Client: The target is the HTH-type transcriptional regulator SarZ, from Clostridia.

Target sequence: MQLNQNSIEDILFEYVEQFRLIISPETWGNVLMECSKNEMLVLLFLYRKGESNMSQVAEYLNTPLNTATGIITRMENKKMVSRNRNSDDKRVVTIILTDIGKQQIDGIIKNFARYGQRLMDDLTQDELKILMCVMDKVLNMLRDVQHQDNQEMTKKIRKIPIE

Starting minibinder sequence: PSEEEREEARRVIAEKKEQIGIIYAILLELAGDSDRAWQKVLPFHYLSAMVVSKYLKEEKGVSEEEARKFADDVFDEFLALSQ

Predicted starting complex, target first:
């Protein structure tokens, strides 16, 4: 196989496009096709966290509180989330996924997990080690590129948490 | 497990979290800014998390509980990078 060194990014783009073309729109479900990025982020955030309040949503999205409130209202209208007000203290409002919202996300995750599991079942130990080795080499190369660009294109890479 | 084995597992887990974070940042940039670009990245998140979790368990002796925590932490980082 002959690869143009300058075409590595083109190969990565081709993989992304081929994966999208293979996975049908029905696999993604209607919720992903109708949700904005911020709405999808809230769905995933609530799926991970279980429940939240409006301040936590606003903090996660890095938006003003009134913007987060508008997003939640739109998602309620789509029946993906609901607000529960504490009967003892009306100031306590929790936001949760509805059954519809949970089922949509759960279905999508299960589909991807099923495809991933079939791949994992087919991978040998040697293939897995090779994948990790290739991943290490690619990332070291890309890290070198990022160091060269760090001074001129700091906005190109969002801040990556280092623990 | 010994203290050395626990420390090595923590070191490897931290290394893999950093590596996956770099992959996610690059994939998000390559996919562009459209709402549909996210649909391109989410499957790779699950695939990469599954592959690395399998490696941690089978080659580095990471427990099932630790591998699940790794996957959760990687998902949290994916959410943070996506905002």
């Amino acid at each position: 196989m002959q690869l143009n060194q300058n075409s590595i990014e083109d190969i990565l783009f081709e993989y992304v496009e081929q994966f999208r073309l293979i996975i049908s729109p029905e696999t993604w479900g209607n919720v992903l096709m109708e949700c904005s990025k911020n709405e999808m982020l809230v769905l995933l955030f609530l799926y991970r966290k279980g429940e939240s309040n409006m301040s936590q949503v606003a903090e996660y999205l890095n938006t003003p509180l009134n913007t987060a409130t508008g997003i939640i209202t739109r998602m309620e209208n789509k029946k993906m989330v609901s607000r529960n007000r504490n009967s003892d203290d009306k100031r306590v409002v929790t936001i949760i996924l509805t059954d519809i919202g949970k089922q949509q996300i759960d279905g999508i995750i299960k589909n991807f997990a099923r495809y991933g599991q079939r791949l994992m079942d087919d991978l040998t130990q040697d293939e897995l080690k090779i994948l990790m080795c290739v991943m290490d080499k690619v990332l070291n190369m890309l890290r070198d590129v990022q160091h060269q660009d760090n001074q001129e294109m700091t906005k190109k890479i969002r801040k990556i948490p280092i623990e | 497990p010994s203290e050395e084995e626990r420390e090595e597992a923590r070191r490897v887990i931290a290394e893999k979290k950093e590596q996956i974070g770099i992959i996610y940042a690059i994939l998000l940039e390559l996919a562009g800014d459209s709402d549909r670009a996210w649909q391109k990245v989410l499957p790779f998140h699950y695939l990469s998390a599954m592959v690395v979790s399998k490696y941690l368990k089978e080659e580095k002796g990471v427990s099932e509980e630790e591998a699940r925590k790794f996957a959760d932490d990687v998902f949290d980082e994916f959410l943070a990078l996506s905002q």

Consultant: Every structure here, like every gain, loss or neutral effect, is a computed estimate rather than a measurement.

Client: What is the expected affinity change for the E58K mutant?

Consultant: A large decrease. Binder Glu58, on helix 2, only grazes target Gln125 and Leu128, yet with lysine the binder has no reliable pose. The charge reversal may matter, but such slight contacts don't explain the loss.

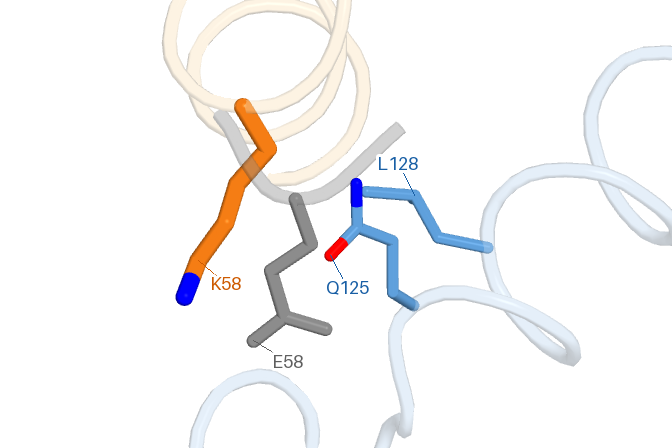
E58K beside target Gln125 and Leu128, with the old side chain gray, the new one orange and target residues blue. Each close-up shows one of several predicted models, with close polar atoms joined by dashes; a bond that most other predictions lack is treated as absent in the text.

Client: After P43M/V51L, how well does this binder bind?

Consultant: Far less well, the predictions say. On helix 2, Pro43 rests against target Trp28 and Phe112, and Val51 against target Met120. Both replacements add bulk, and the mutant cannot be placed with confidence. Neither change can be blamed separately.

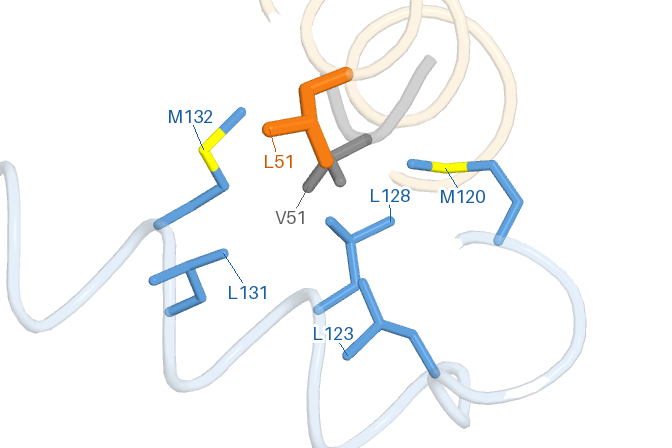
V51L with target Met120, Leu123, Leu128, Leu131 and Met132.

Client: Is binding impaired by L27D?

Consultant: No, it's predicted to be preserved. Leu27, on helix 1, just brushes target Val16, and aspartate makes no lasting contact, so there is apparently little to lose. The parent sequence stays as it is.

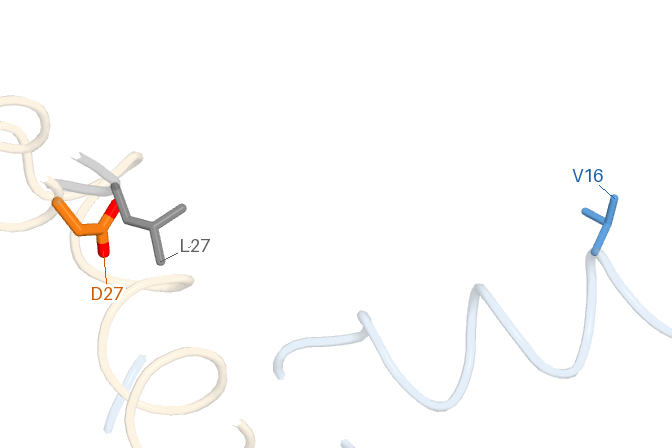
L27D near target Val16.

Client: What should I23M/Y55M do to affinity?

Consultant: A large decrease is expected. Binder Ile23 lies against target Met135 and Leu139, and binder Tyr55 against target Leu128 and Met132. With two flexible methionines, no dependable pose emerges. This nonpolar surface may need the branched side chain, the ring or both.

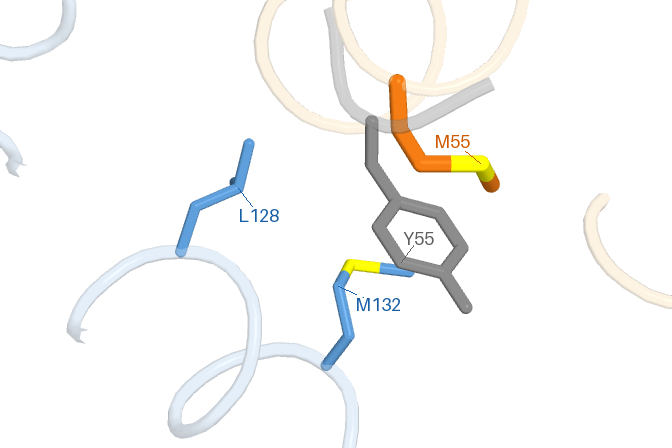
Y55M with target Leu128 and Met132.

Client: How well does it bind after L47I?

Consultant: About as well as before, by prediction. This helix 2 position trades target Leu119 for Phe19, plausibly an even exchange of hydrophobic partners. Elsewhere, binder Glu18 gains a salt bridge to target Arg143, while binder Ile26 loses target Leu142. The change is not kept.

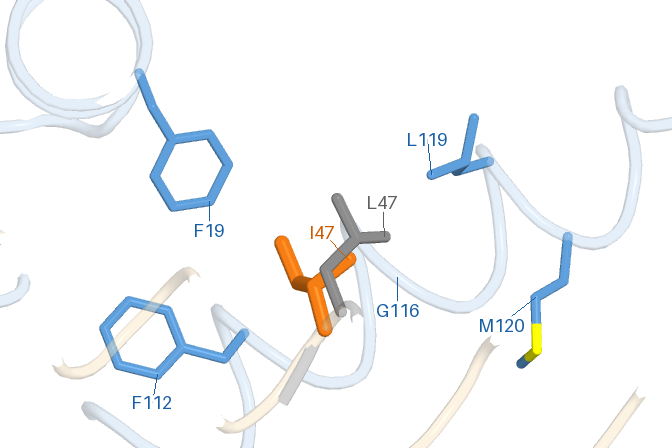
L47I among target Phe19, Phe112, Gly116, Leu119 and Met120.

Client: Does Y55I impair binding?

Consultant: Yes, predicted binding is severely impaired. Isoleucine replaces the ring lying on target Leu128 and Met132, and the pose becomes uncertain. Being hydrophobic is apparently not enough here; tyrosine's reach or flat shape may matter.

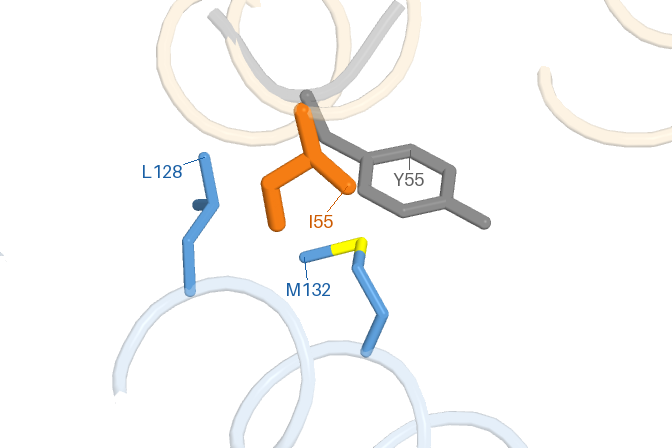
Y55I laid onto the earlier design's pose, with target Leu128 and Met132.

Client: What affinity change is expected for L81Q?

Consultant: A decrease is predicted. Leu81, on helix 3, has no persistent contact with the target, yet the glutamine mutant lacks a reliable pose. The contacts don't account for this.

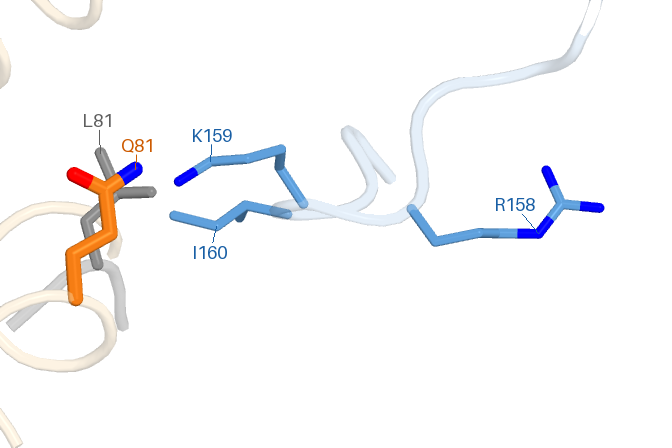
L81Q with target Arg158, Lys159 and Ile160.

Client: After P43M/L47I, how well does the binder bind?

Consultant: Better than before in the predictions, and this becomes the parent sequence. Met43 keeps proline's partners, target Trp28 and Phe112, and adds Tyr115. Position 47 moves from target Leu119 to Tyr115 and Gly116. The pose shifts, with binder Gln39 gaining a hydrogen bond to the backbone of target Cys35 while some helix 1 packing is lost.

Since L47I alone is neutral, methionine probably drives the gain, perhaps by fitting among the aromatic rings and suiting a helix better than proline. Its benefit seems to depend on its company, given how poorly P43M/V51L fares.

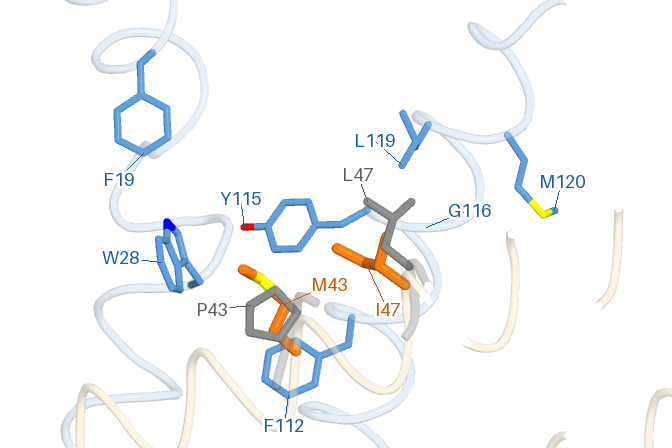
P43M/L47I with target residues including Trp28, Phe112, Tyr115, Gly116 and Leu119.

Client: Is binding impaired by Y55F/E59M?

Consultant: Yes, greatly, according to the predictions. Phenylalanine keeps the ring that meets target Leu128 and Met132 but drops the hydroxyl. Methionine removes the charged group through which binder Glu59 hydrogen-bonds to target Gln125 and forms a salt bridge with Lys129. No trustworthy pose remains, and either loss could be responsible.

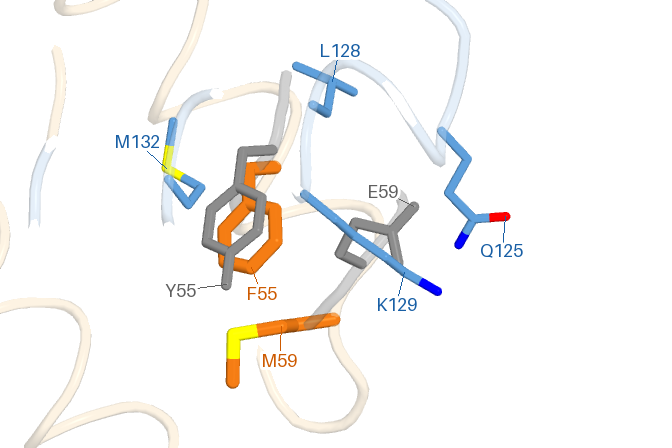
Y55F/E59M with target Gln125, Leu128, Lys129 and Met132.

Client: What is the expected effect of K40I on affinity?

Consultant: A predicted increase, so it joins the parent sequence. Lys40, on helix 2, has no steady partner in the current parent, whereas isoleucine settles against target Trp28. A nonpolar side chain probably suits that ring better than a charged one does.

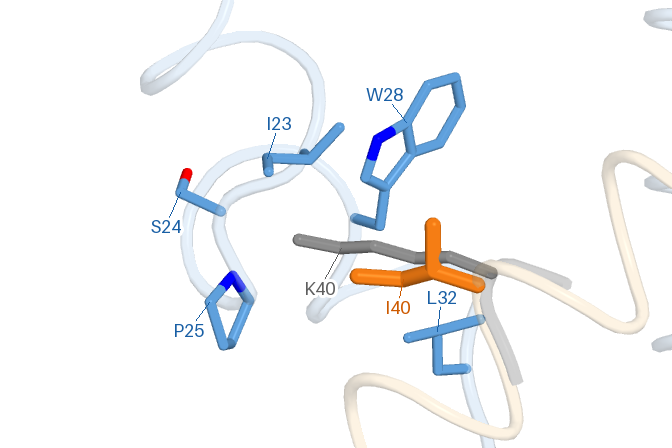
K40I with target Ile23, Ser24, Pro25, Trp28 and Leu32.

Client: How well does the R36V/Q39T mutant bind?

Consultant: Much less well, as modelled. Binder Arg36 touches target Pro25 and Leu32 and hydrogen-bonds to the Gly29 backbone; valine only skims target Trp28. Binder Gln39 touches target Leu32 and Met40 and hydrogen-bonds to the Met33 and Cys35 backbone; threonine retains just Leu32. The shorter side chains seem unable to reach this loop's backbone, though their shares of the loss are unclear.

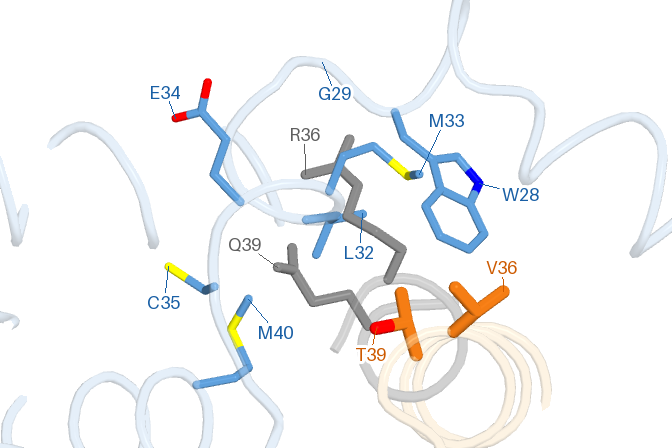
R36V/Q39T with target residues including Trp28, Gly29, Leu32, Met33 and Cys35.

Client: Does K60Y impair binding?

Consultant: Not at all; predicted binding is enhanced, and the change is carried forward. Neither lysine nor tyrosine at this helix 2 position makes steady contact with the target. Binder Ile40 picks up target Ile23, but the contacts offer no direct explanation.

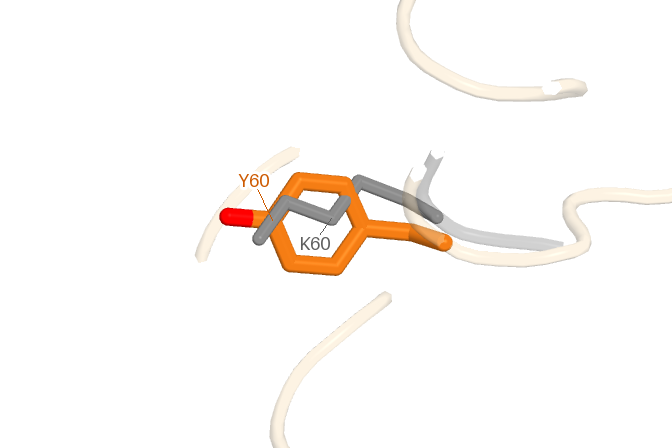
K60Y, with no target residue close enough to draw.

Client: What affinity change should I expect from R36K/V51L?

Consultant: A computed decrease. Lys36 keeps target Pro25 and Leu32 and adds a salt bridge to Glu34, while Leu51 keeps target Leu119 and adds Met120. However, binder Asp35 loses its packing against target Lys37, and binder Gln39 its hydrogen bond to target Cys35. Those losses may outweigh the additions.

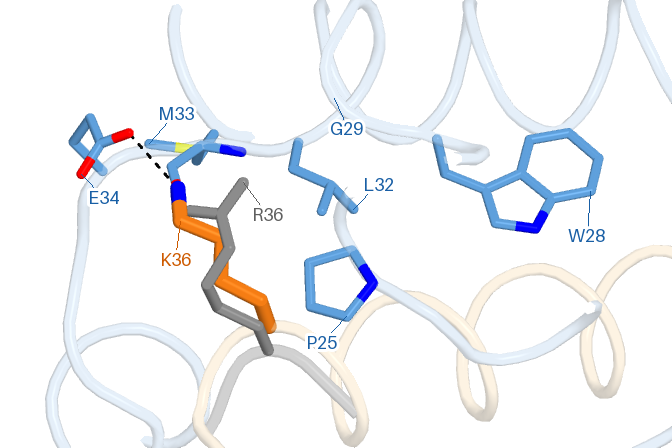
R36K with target residues including Pro25, Leu32 and Glu34.

Client: After E15Q, how well does it bind?

Consultant: It's expected to bind about as well as before. Glu15, on helix 1, sits near the like charge of target Asp136, which neutral glutamine scarcely touches. Any repulsion is apparently minor, and the parent sequence stands.

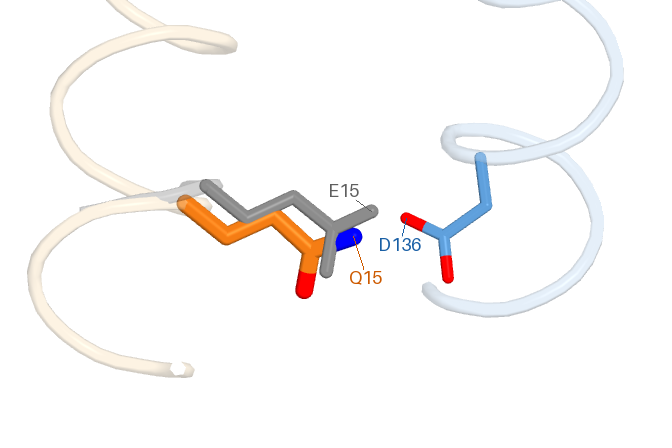
E15Q near target Asp136.

Client: Is binding impaired by E3P?

Consultant: No, modelled binding is preserved. Neither residue engages the target, and proline is often tolerated at the start of a helix, as it seems to be in helix 1. The change is not adopted.

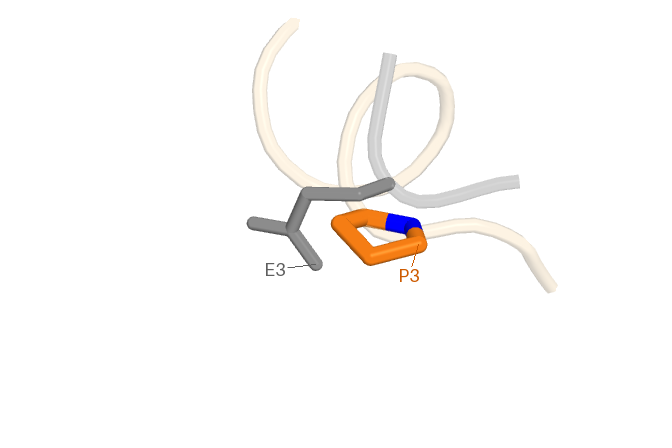
E3P, with no target residue near enough to show.

Client: What is the expected affinity change for R36K alone?

Consultant: None to speak of is predicted, so arginine stays. Lysine keeps target Pro25 and exchanges packing against Leu32 for a salt bridge with Glu34. This suggests that the R36K/V51L loss comes from Leu51, alone or in combination.

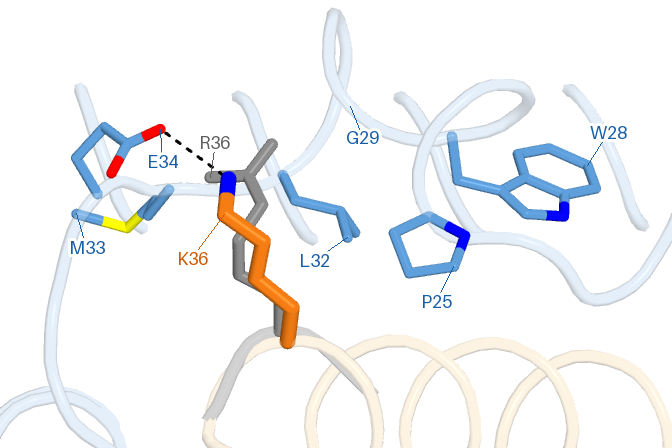
R36K with target Pro25, Trp28, Gly29, Leu32, Met33 and Glu34.

Client: And how well does it bind after R36F?

Consultant: Predicted binding is about the same, and the parent sequence is unchanged. Phenylalanine keeps target Pro25 and Leu32 and also spreads over Ile23, Ser24 and Trp28. The site seems to accept sizeable side chains whether charged or aromatic, and extra contacts need not bring a gain.

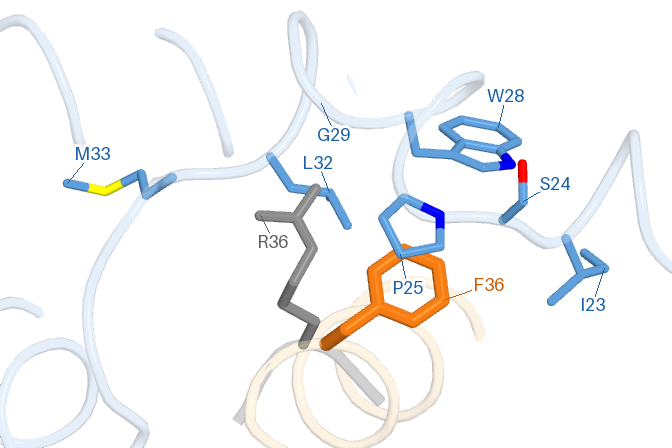
R36F with target residues including Ile23, Ser24, Pro25, Trp28 and Leu32.

Client: Does E18Q/M43F impair binding?

Consultant: Yes, it's predicted to be impaired. Gln18, on helix 1, gives up the salt bridge to target Arg143. Phe43 retains methionine's aromatic partners and adds target Val31, but binder Tyr46, Ile47 and Met50 lose target Ile109, Tyr115 and Ala113, respectively. The cause could be the missing charge, a rigid ring displacing its neighbours, or both.

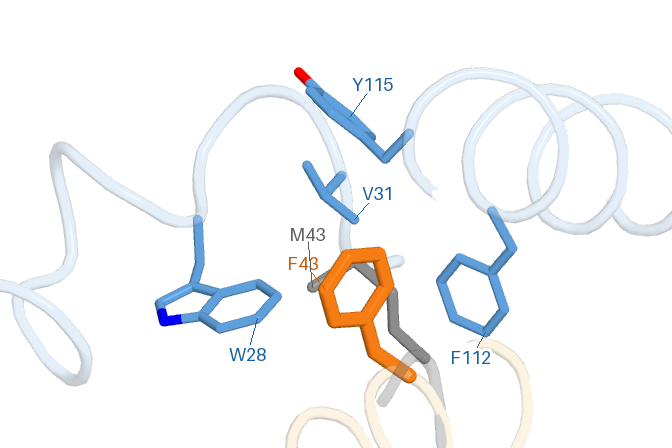
M43F with target Trp28, Val31, Phe112 and Tyr115.

Client: Which design is best overall?

Consultant: The one carrying K40I/P43M/L47I/K60Y. It is predicted to bind far better than the starting design, with a confidently modelled interface.

Final sequence: PSEEEREEARRVIAEKKEQIGIIYAILLELAGDSDRAWQIVLMFHYISAMVVSKYLKEEYGVSEEEARKFADDVFDEFLALSQ

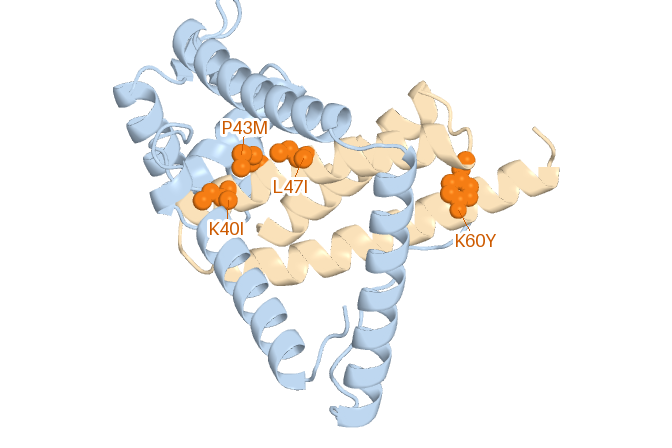
The whole final complex, with the target pale blue, the binder pale orange and side chains that differ from the start as orange spheres.

Client: So what does this target want from a binder?

Consultant: The predictions favor a hydrophobic face on helix 2, with Ile40, Met43 and Ile47 covering the target patch around Trp28, Phe112 and Tyr115. Further along, they favor Tyr55 against target Leu128 and Met132. They also prefer tyrosine at binder position 60, for no evident contact reason.

Around this core, the favored design keeps polar side chains: Gln39 for the target's loop backbone, Glu59 for target Gln125 and Lys129, and Glu18 for target Arg143. Each is changed only in a pair, so its own importance is uncertain. Binder position 36 accepts arginine, lysine or phenylalanine, and positions 3, 15 and 27 tolerate the changes tried.

The predictions argue against isoleucine at binder position 55, lysine at 58, glutamine at 81, and shortening 36 and 39 together. Leucine at 51 and phenylalanine at 43 also call for caution, as both appear only in paired changes that lower predicted binding.